# Mutating a minibinder against a Pedobacter histidine kinase/HSP90-like ATPase domain-containing protein

Target sequence: MTTIKNIHPLSAVVLFDLLKREFPDYINTKLDAMLNIDFVHVYNEINVLFPDIIAGTALTISVSDQEITITDNGPDNDFKTALLEEHLTNFIQMKAG

Starting binder: SEEELVEFLSRMPVKEYIQFIRRIREAAEDPEVLRLFENIDRGVRRKVRERQKPEIRRLFSKR

This is the structural model for those sequences.
Amino acid sequence: MTTIKNIHPLSAVVLFDLLKREFPDYINTKLDAMLNIDFVHVYNEINVLFPDIIAGTALTISVSDQEITITDNGPDNDFKTALLEEHLTNFIQMKAG
Amino acid sequence: SEEELVEFLSRMPVKEYIQFIRRIREAAEDPEVLRLFENIDRGVRRKVRERQKPEIRRLFSKR
Repeated sequence: MTTIKNIHPLSAVVLFDLLKREFPDYINTKLDAMLNIDFVHVYNEINVLFPDIIAGTALTISVSDQEITITDNGPDNDFKTALLEEHLTNFIQMKAG
Repeated sequence: SEEELVEFLSRMPVKEYIQFIRRIREAAEDPEVLRLFENIDRGVRRKVRERQKPEIRRLFSKR
């Protein structure tokens, strides 16, 4: 679980829009890949899915006025969701702060 | 043809392709040209994704 100060601040709606528009190209450039990435916005949370590599929701982003929290929902040692979380954290840090 | 263009673009390095398609989106004035390139972009991304899928699954799944 990673916590980021929401300095801007970003609302969940604004962050969801930024993620949809920019994050796939950001991470695909970093990984030299074309991952299939889906986002689902519910209330103050954004669910991040990588349907070709992990079943269900891989990461959950919770947005408040003060903090943005990223939770790793990935399976145990069978997945490297930490790499995906690292890139997501870096992207959000650039936008929030 | 459109299929030949999709195949060609799908073999570019991902970073170069992303820069290319973003420049098209920013520069195009004609809605029909934008629509054409959105279709091409979907085809390119799908083709690259399918080509990479086995390797990506190995990298993220297990050792």

All structures and binding effects described here were computed, and none was measured.

## Q52L, K53V, S61D and K62L

In the starting binder, Q52 hydrogen-bonded to the backbone of target D32 and M34, and K53 formed a salt bridge with target D52. S61 and K62 only grazed the target near D78.

Mutating all four brought a large predicted loss, and the starting design remained the parent sequence. The mutant could not be placed reliably on the target. Removing the polar contacts may have mattered, but no single mutation could be blamed.

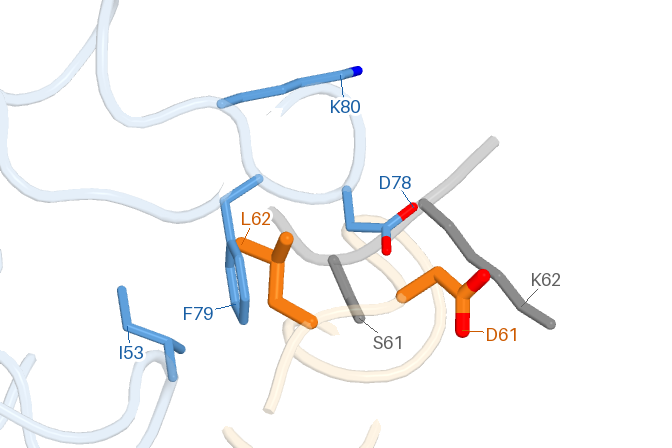
K62L and S61D overlaid on the parent's pose near target D78, F79 and K80, with old side chains gray, new ones orange and target residues blue. Each close-up shows one of several predicted models, with close polar atoms joined by dashes; the text counts only contacts that most of the models share.

## F8I, K15R, Q19A and R63N

Of these binder residues, only K15 touched the target consistently, resting against T29.

The modelled interaction got stronger, and this mutant became the parent sequence. R15 added hydrogen bonds to the target's T29 backbone and, through its own backbone, to D32, while the other three positions stayed out of contact. Arginine's longer reach was a plausible cause, although it was not tested alone here.

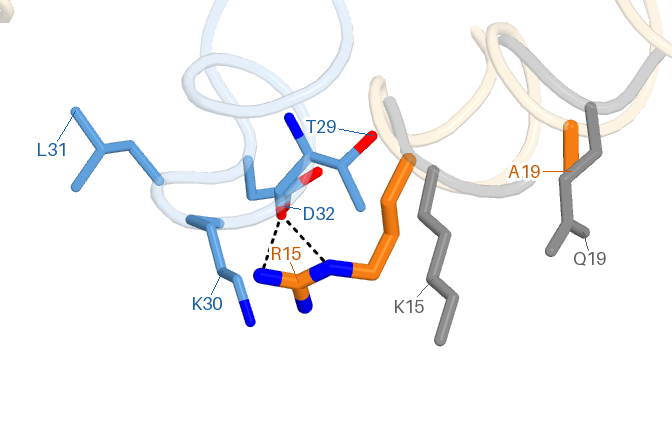
K15R and Q19A, with target T29 to D32.

## K53F

K53, on the binder's third helix, lay against target D52 and paired with its charge.

Phenylalanine gave a predicted loss. The ring still touched D52 but could not form a salt bridge, suggesting that contact alone was a poor substitute for charge pairing.

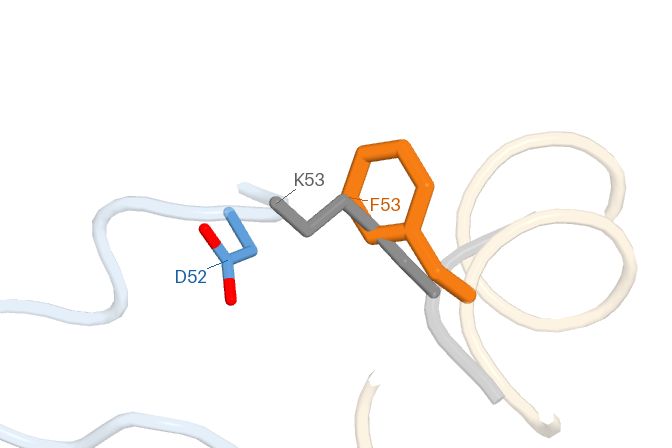
K53F beside target D52.

## R15K, F20L, A28V and F60L

Binder R15 engaged target T29 and D32, while F60 nestled among target I53, K80, L83 and L84. Binder F20 and A28 had no lasting contacts.

The modelled interaction became much weaker. K15 kept only its packing on T29, and L60 no longer reached L83 or L84. Either the lost hydrogen bonds or poorer coverage of the hydrophobic patch could have been responsible.

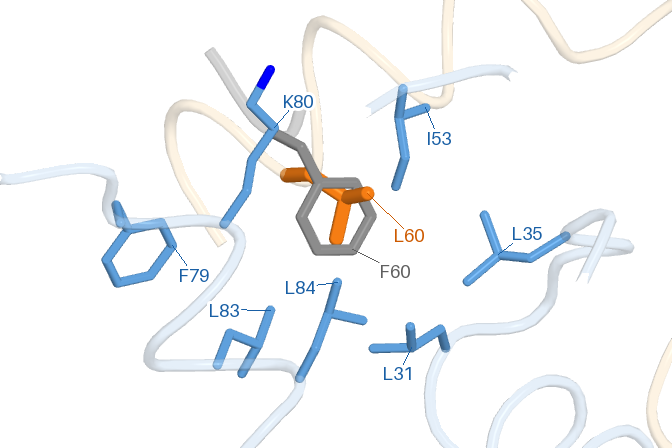
F60L among target I53, K80, L83 and L84.

## Q52E

Binder Q52 touched target A33 and hydrogen-bonded to the backbone of M34.

Predicted binding was essentially unchanged, so the parent sequence kept glutamine. The similarly shaped glutamate preserved both interactions, which probably explained why its charge was tolerated.

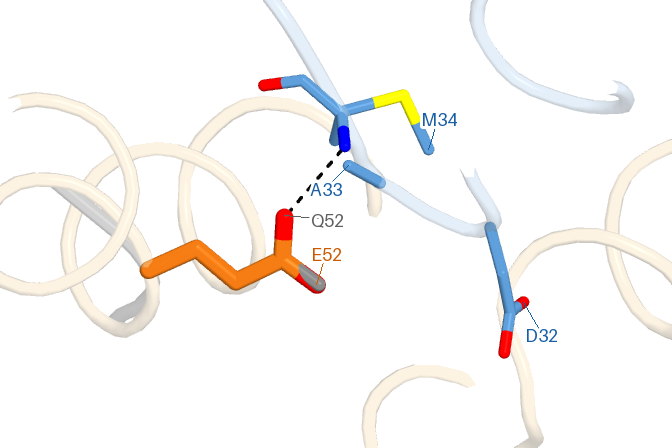
Q52E beside target D32, A33 and M34.

## R57L

Near the end of the binder's third helix, R57 hydrogen-bonded to the backbone of target D52.

A large predicted loss followed. Leucine leaned on target I53 instead, but its side chain cannot form hydrogen bonds, and the new hydrophobic contact apparently did not compensate.

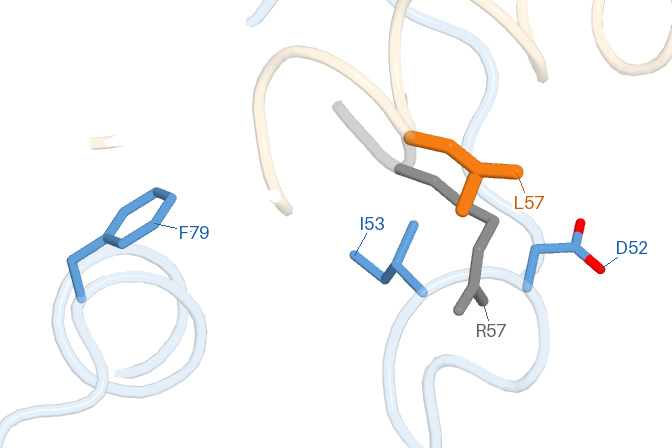
R57L near target D52, I53 and F79.

## R57W

Here a bulky aromatic residue replaced the same arginine, the partner of the target's D52 backbone.

The modelled interaction weakened, though less than with leucine. W57 merely brushed D52, and binder K53 lost its salt bridge to that residue. Both changes plausibly hurt, but the contacts did not explain the milder penalty.

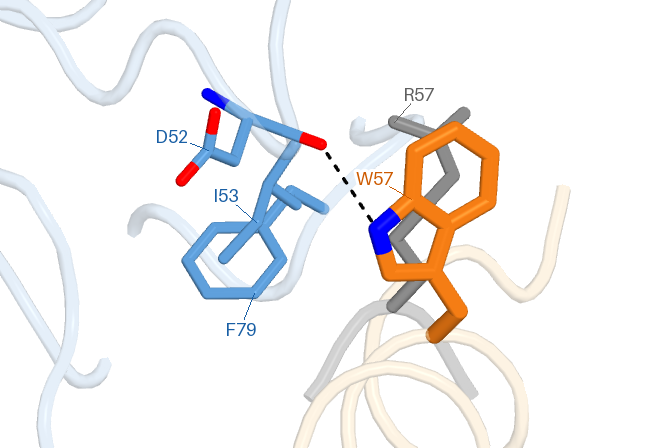
R57W near target D52, I53 and F79.

## R49N, Q52M, I56V and R57D

These mutations ran along the binder's third helix. On the target, R49 had touched N36, Q52 had met A33 and M34, I56 had covered L35 and I53, and R57 had bonded to D52.

Together they produced a large predicted loss. N49 found hydrogen bonds to target M34 and D52, but M52 lost its bond to M34, V56 fell short of I53, and D57 made no lasting contact. The new bonds seemingly could not offset these losses.

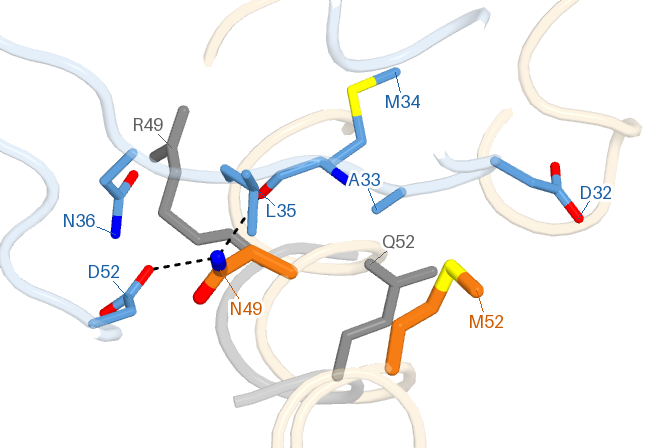
R49N and Q52M, with target D32 to N36 and D52.

## V48M

Binder V48, also on the third helix, rested against target M34.

Methionine brought a predicted gain and was carried into the parent sequence. M48 still packed on M34, while binder V14 regained contact with target N28 and R49 reached target L35. The longer, flexible side chain may have fitted M34 better and helped the surrounding residues settle.

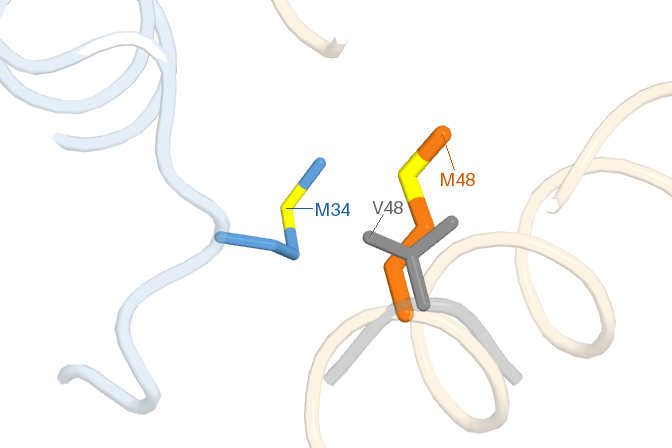
V48M against target M34.

## R57F

In the new parent sequence, binder R57 touched target F79 as well as bonding to the D52 backbone.

With phenylalanine, the modelled interaction was far weaker. F57 kept neither interaction and only skimmed D52, suggesting that a hydrophobic ring could not stand in for arginine's long, hydrogen-bonding side chain.

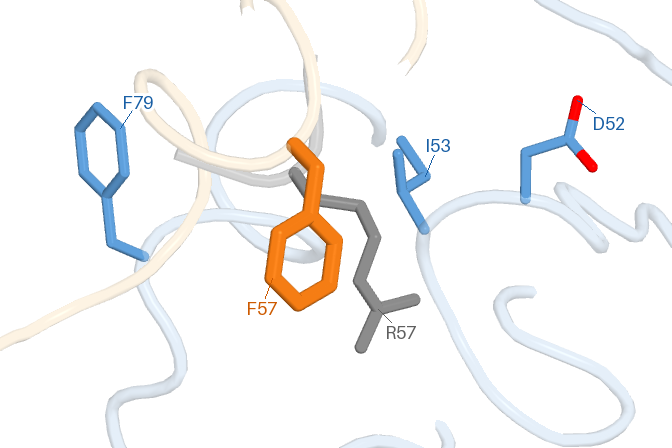
R57F near target D52, I53 and F79.

## P13Q, R15D, R45Q and K62A

Binder R15 now hydrogen-bonded to the backbone of target T29 and K30 and formed a salt bridge with D32. R45 paired with target D25, K62 bonded backbone to backbone with target D78, and P13 grazed D32.

The mutant showed a large predicted loss. Both salt bridges vanished, as did the bond to D78, and D15 hardly reached T29. Stripping positive charge from an interface rich in target aspartates probably contributed.

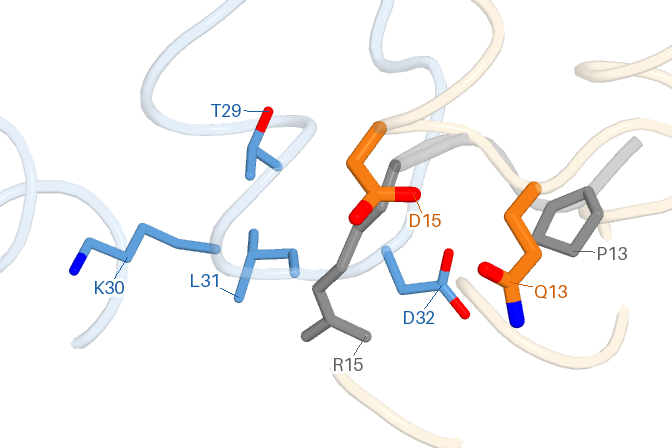
R15D and P13Q, with target T29 to D32.

## R15Q

This mutation changed only the binder arginine that spanned target T29, K30 and D32.

The modelled interaction got much weaker. Q15 kept just the packing on T29, without the hydrogen bonds or salt bridge. This isolated the importance of R15 and suggested that a shorter, neutral polar residue was not enough.

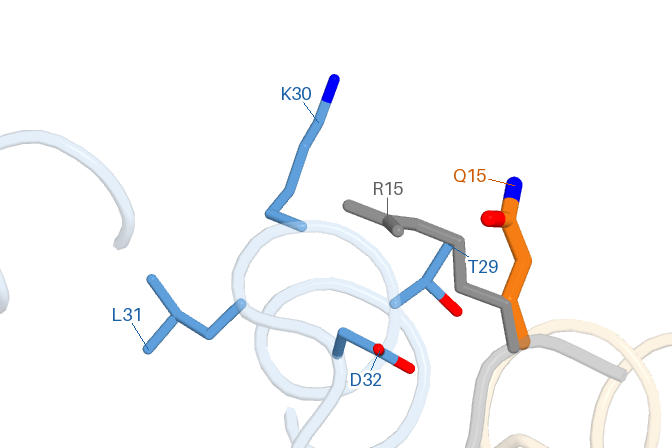
R15Q beside target T29 to D32.

## R57E

The charge was reversed at binder R57, which contacted target F79 and the D52 backbone.

The result was a large predicted loss, with E57 scarcely meeting D52. Glutamate cannot donate arginine's hydrogen bond, the interaction missing from every single mutant here, and repulsion from the aspartate may have added to the cost.

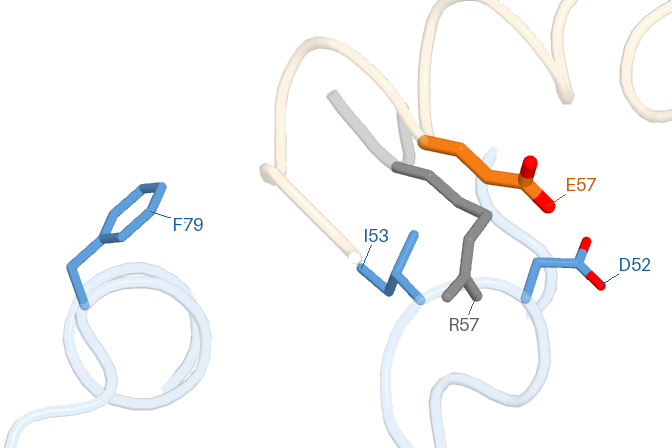
R57E near target D52, I53 and F79.

## R15Y, R45D, L59E and F60D

Binder R15 and R45 paired with target D32 and D25, respectively. F60 covered target I53, L83 and L84, and L59 lightly touched K80.

Predicted binding fell sharply, and no dependable pose emerged. The mutant had probably lost several anchors at once, removing salt bridges and putting a charge where a ring had met hydrophobic residues.

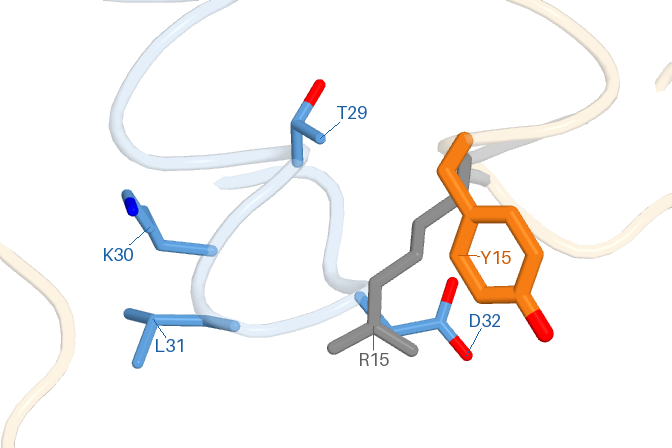
R15Y overlaid on the parent's pose beside target T29 to D32.

## R49Y

Binder R49 lay along target M34, L35 and N36.

Tyrosine made the modelled interaction far weaker. It gave up that stretch and contacted target D52 instead, while binder R15 lost its bond to target K30. The rigid ring seemed unable to follow the loop as the flexible arginine had.

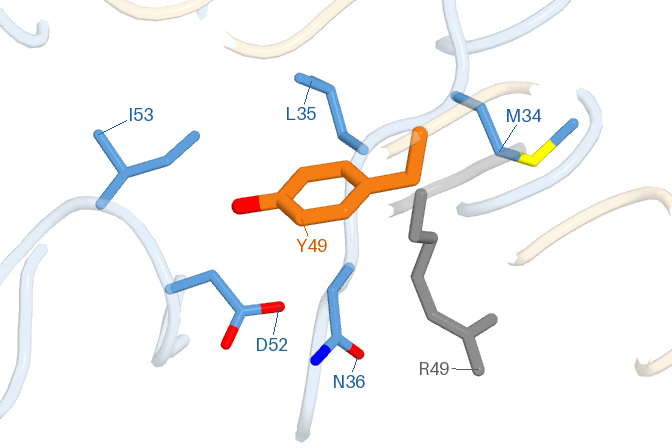
R49Y with target M34 to N36, D52 and I53.

## V14A, Q52N, R57Y and L59I

Binder V14 sat against target N28 and D32 to M34. Q52 and R57 bonded to the backbone of target M34 and D52, respectively, and L59 grazed target K80.

This combination gave a predicted loss. A14 no longer reached N28 or M34, N52 and Y57 lost their hydrogen bonds, and I59 remained peripheral. Shorter side chains and missing bonds offered a likely explanation, though their effects could not be separated.

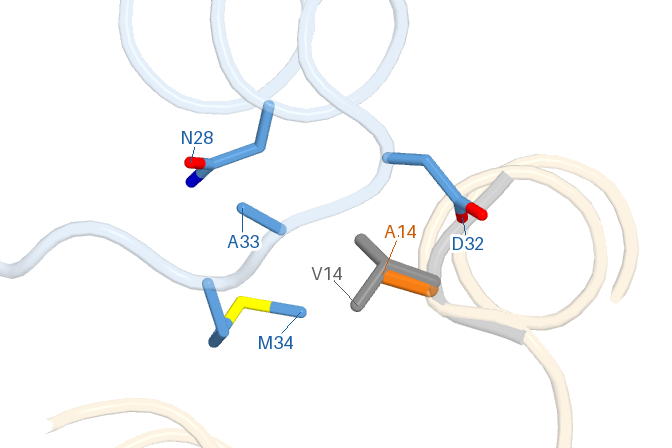
V14A beside target N28 and D32 to M34.

## I18Y, R22M, R45H and R57D

Binder I18 packed against target D25 and N28, while R22 and R45 both formed salt bridges with D25. R57 held the target's D52 backbone.

The predicted loss was large, and the mutant's placement was uncertain. Replacing the arginines probably undermined binding at both aspartates, leaving the effect of I18Y unknown.

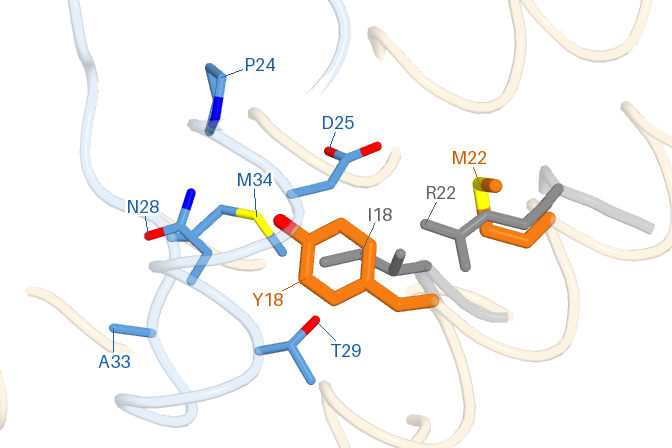
I18Y and R22M near target D25, N28 and T29.

## R15L, I18A, R49V and K62Y

On the target, binder R15 had engaged T29, K30 and D32, and I18 had touched D25 and N28. R49 had followed M34 to N36, and K62 had met D78.

The modelled interaction weakened greatly, with no trustworthy pose to inspect. The loss agreed with the single mutants at positions 15 and 49, where removing arginine had already been costly.

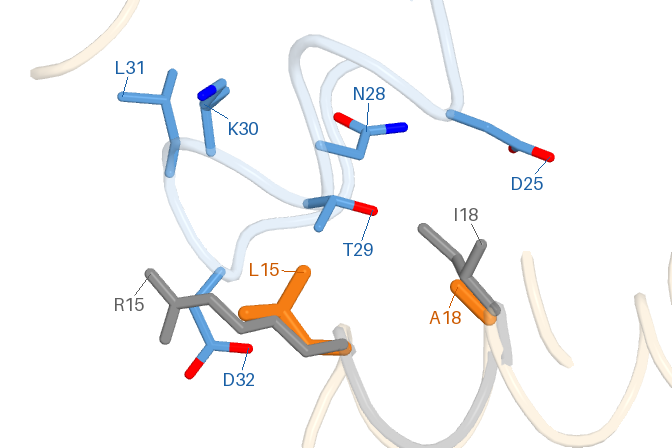
R15L and I18A overlaid on the parent's pose near target D25 and N28 to D32.

## What the predictions favored

The best design carried F8I, K15R, Q19A, V48M and R63N. It showed a large predicted gain over the start and had a confidently modelled interface.

Final binder: SEEELVEILSRMPVREYIAFIRRIREAAEDPEVLRLFENIDRGVRRKMRERQKPEIRRLFSKN

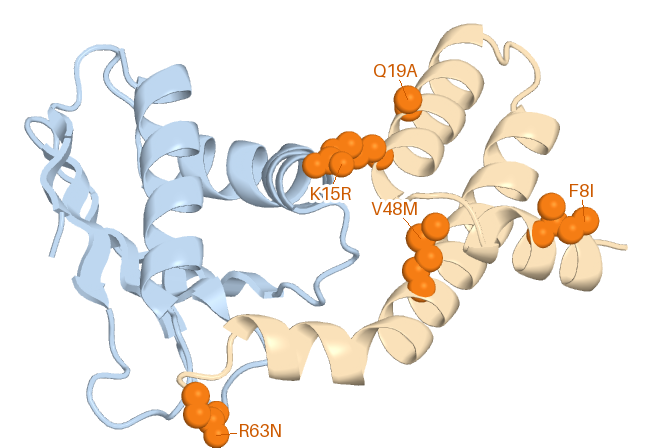
The final complex, with the target pale blue, the binder pale orange and side chains that differ from the start shown as orange spheres.

The predictions favored long, positively charged binder side chains facing the target's aspartates and exposed backbone. Single mutants supported R15 at target T29, K30 and D32, K53 and R57 at target D52, and R49 along target M34 to N36. Binder R22 and R45 paired with target D25 but were changed only in combinations.

Hydrophobic packing complemented these charges. Methionine was preferred to valine at binder position 48, against target M34. Binder V14, I18, I56 and F60 supplied further packing, with F60 covering target I53, L83 and L84, although none was tested alone. Binder position 52 accepted glutamine or glutamate, both of which bonded to the target's M34 backbone.

The predictions argued against shrinking the packing residues and, most clearly, against trading the basic interface residues for neutral, aromatic or acidic ones, especially at binder positions 15 and 57.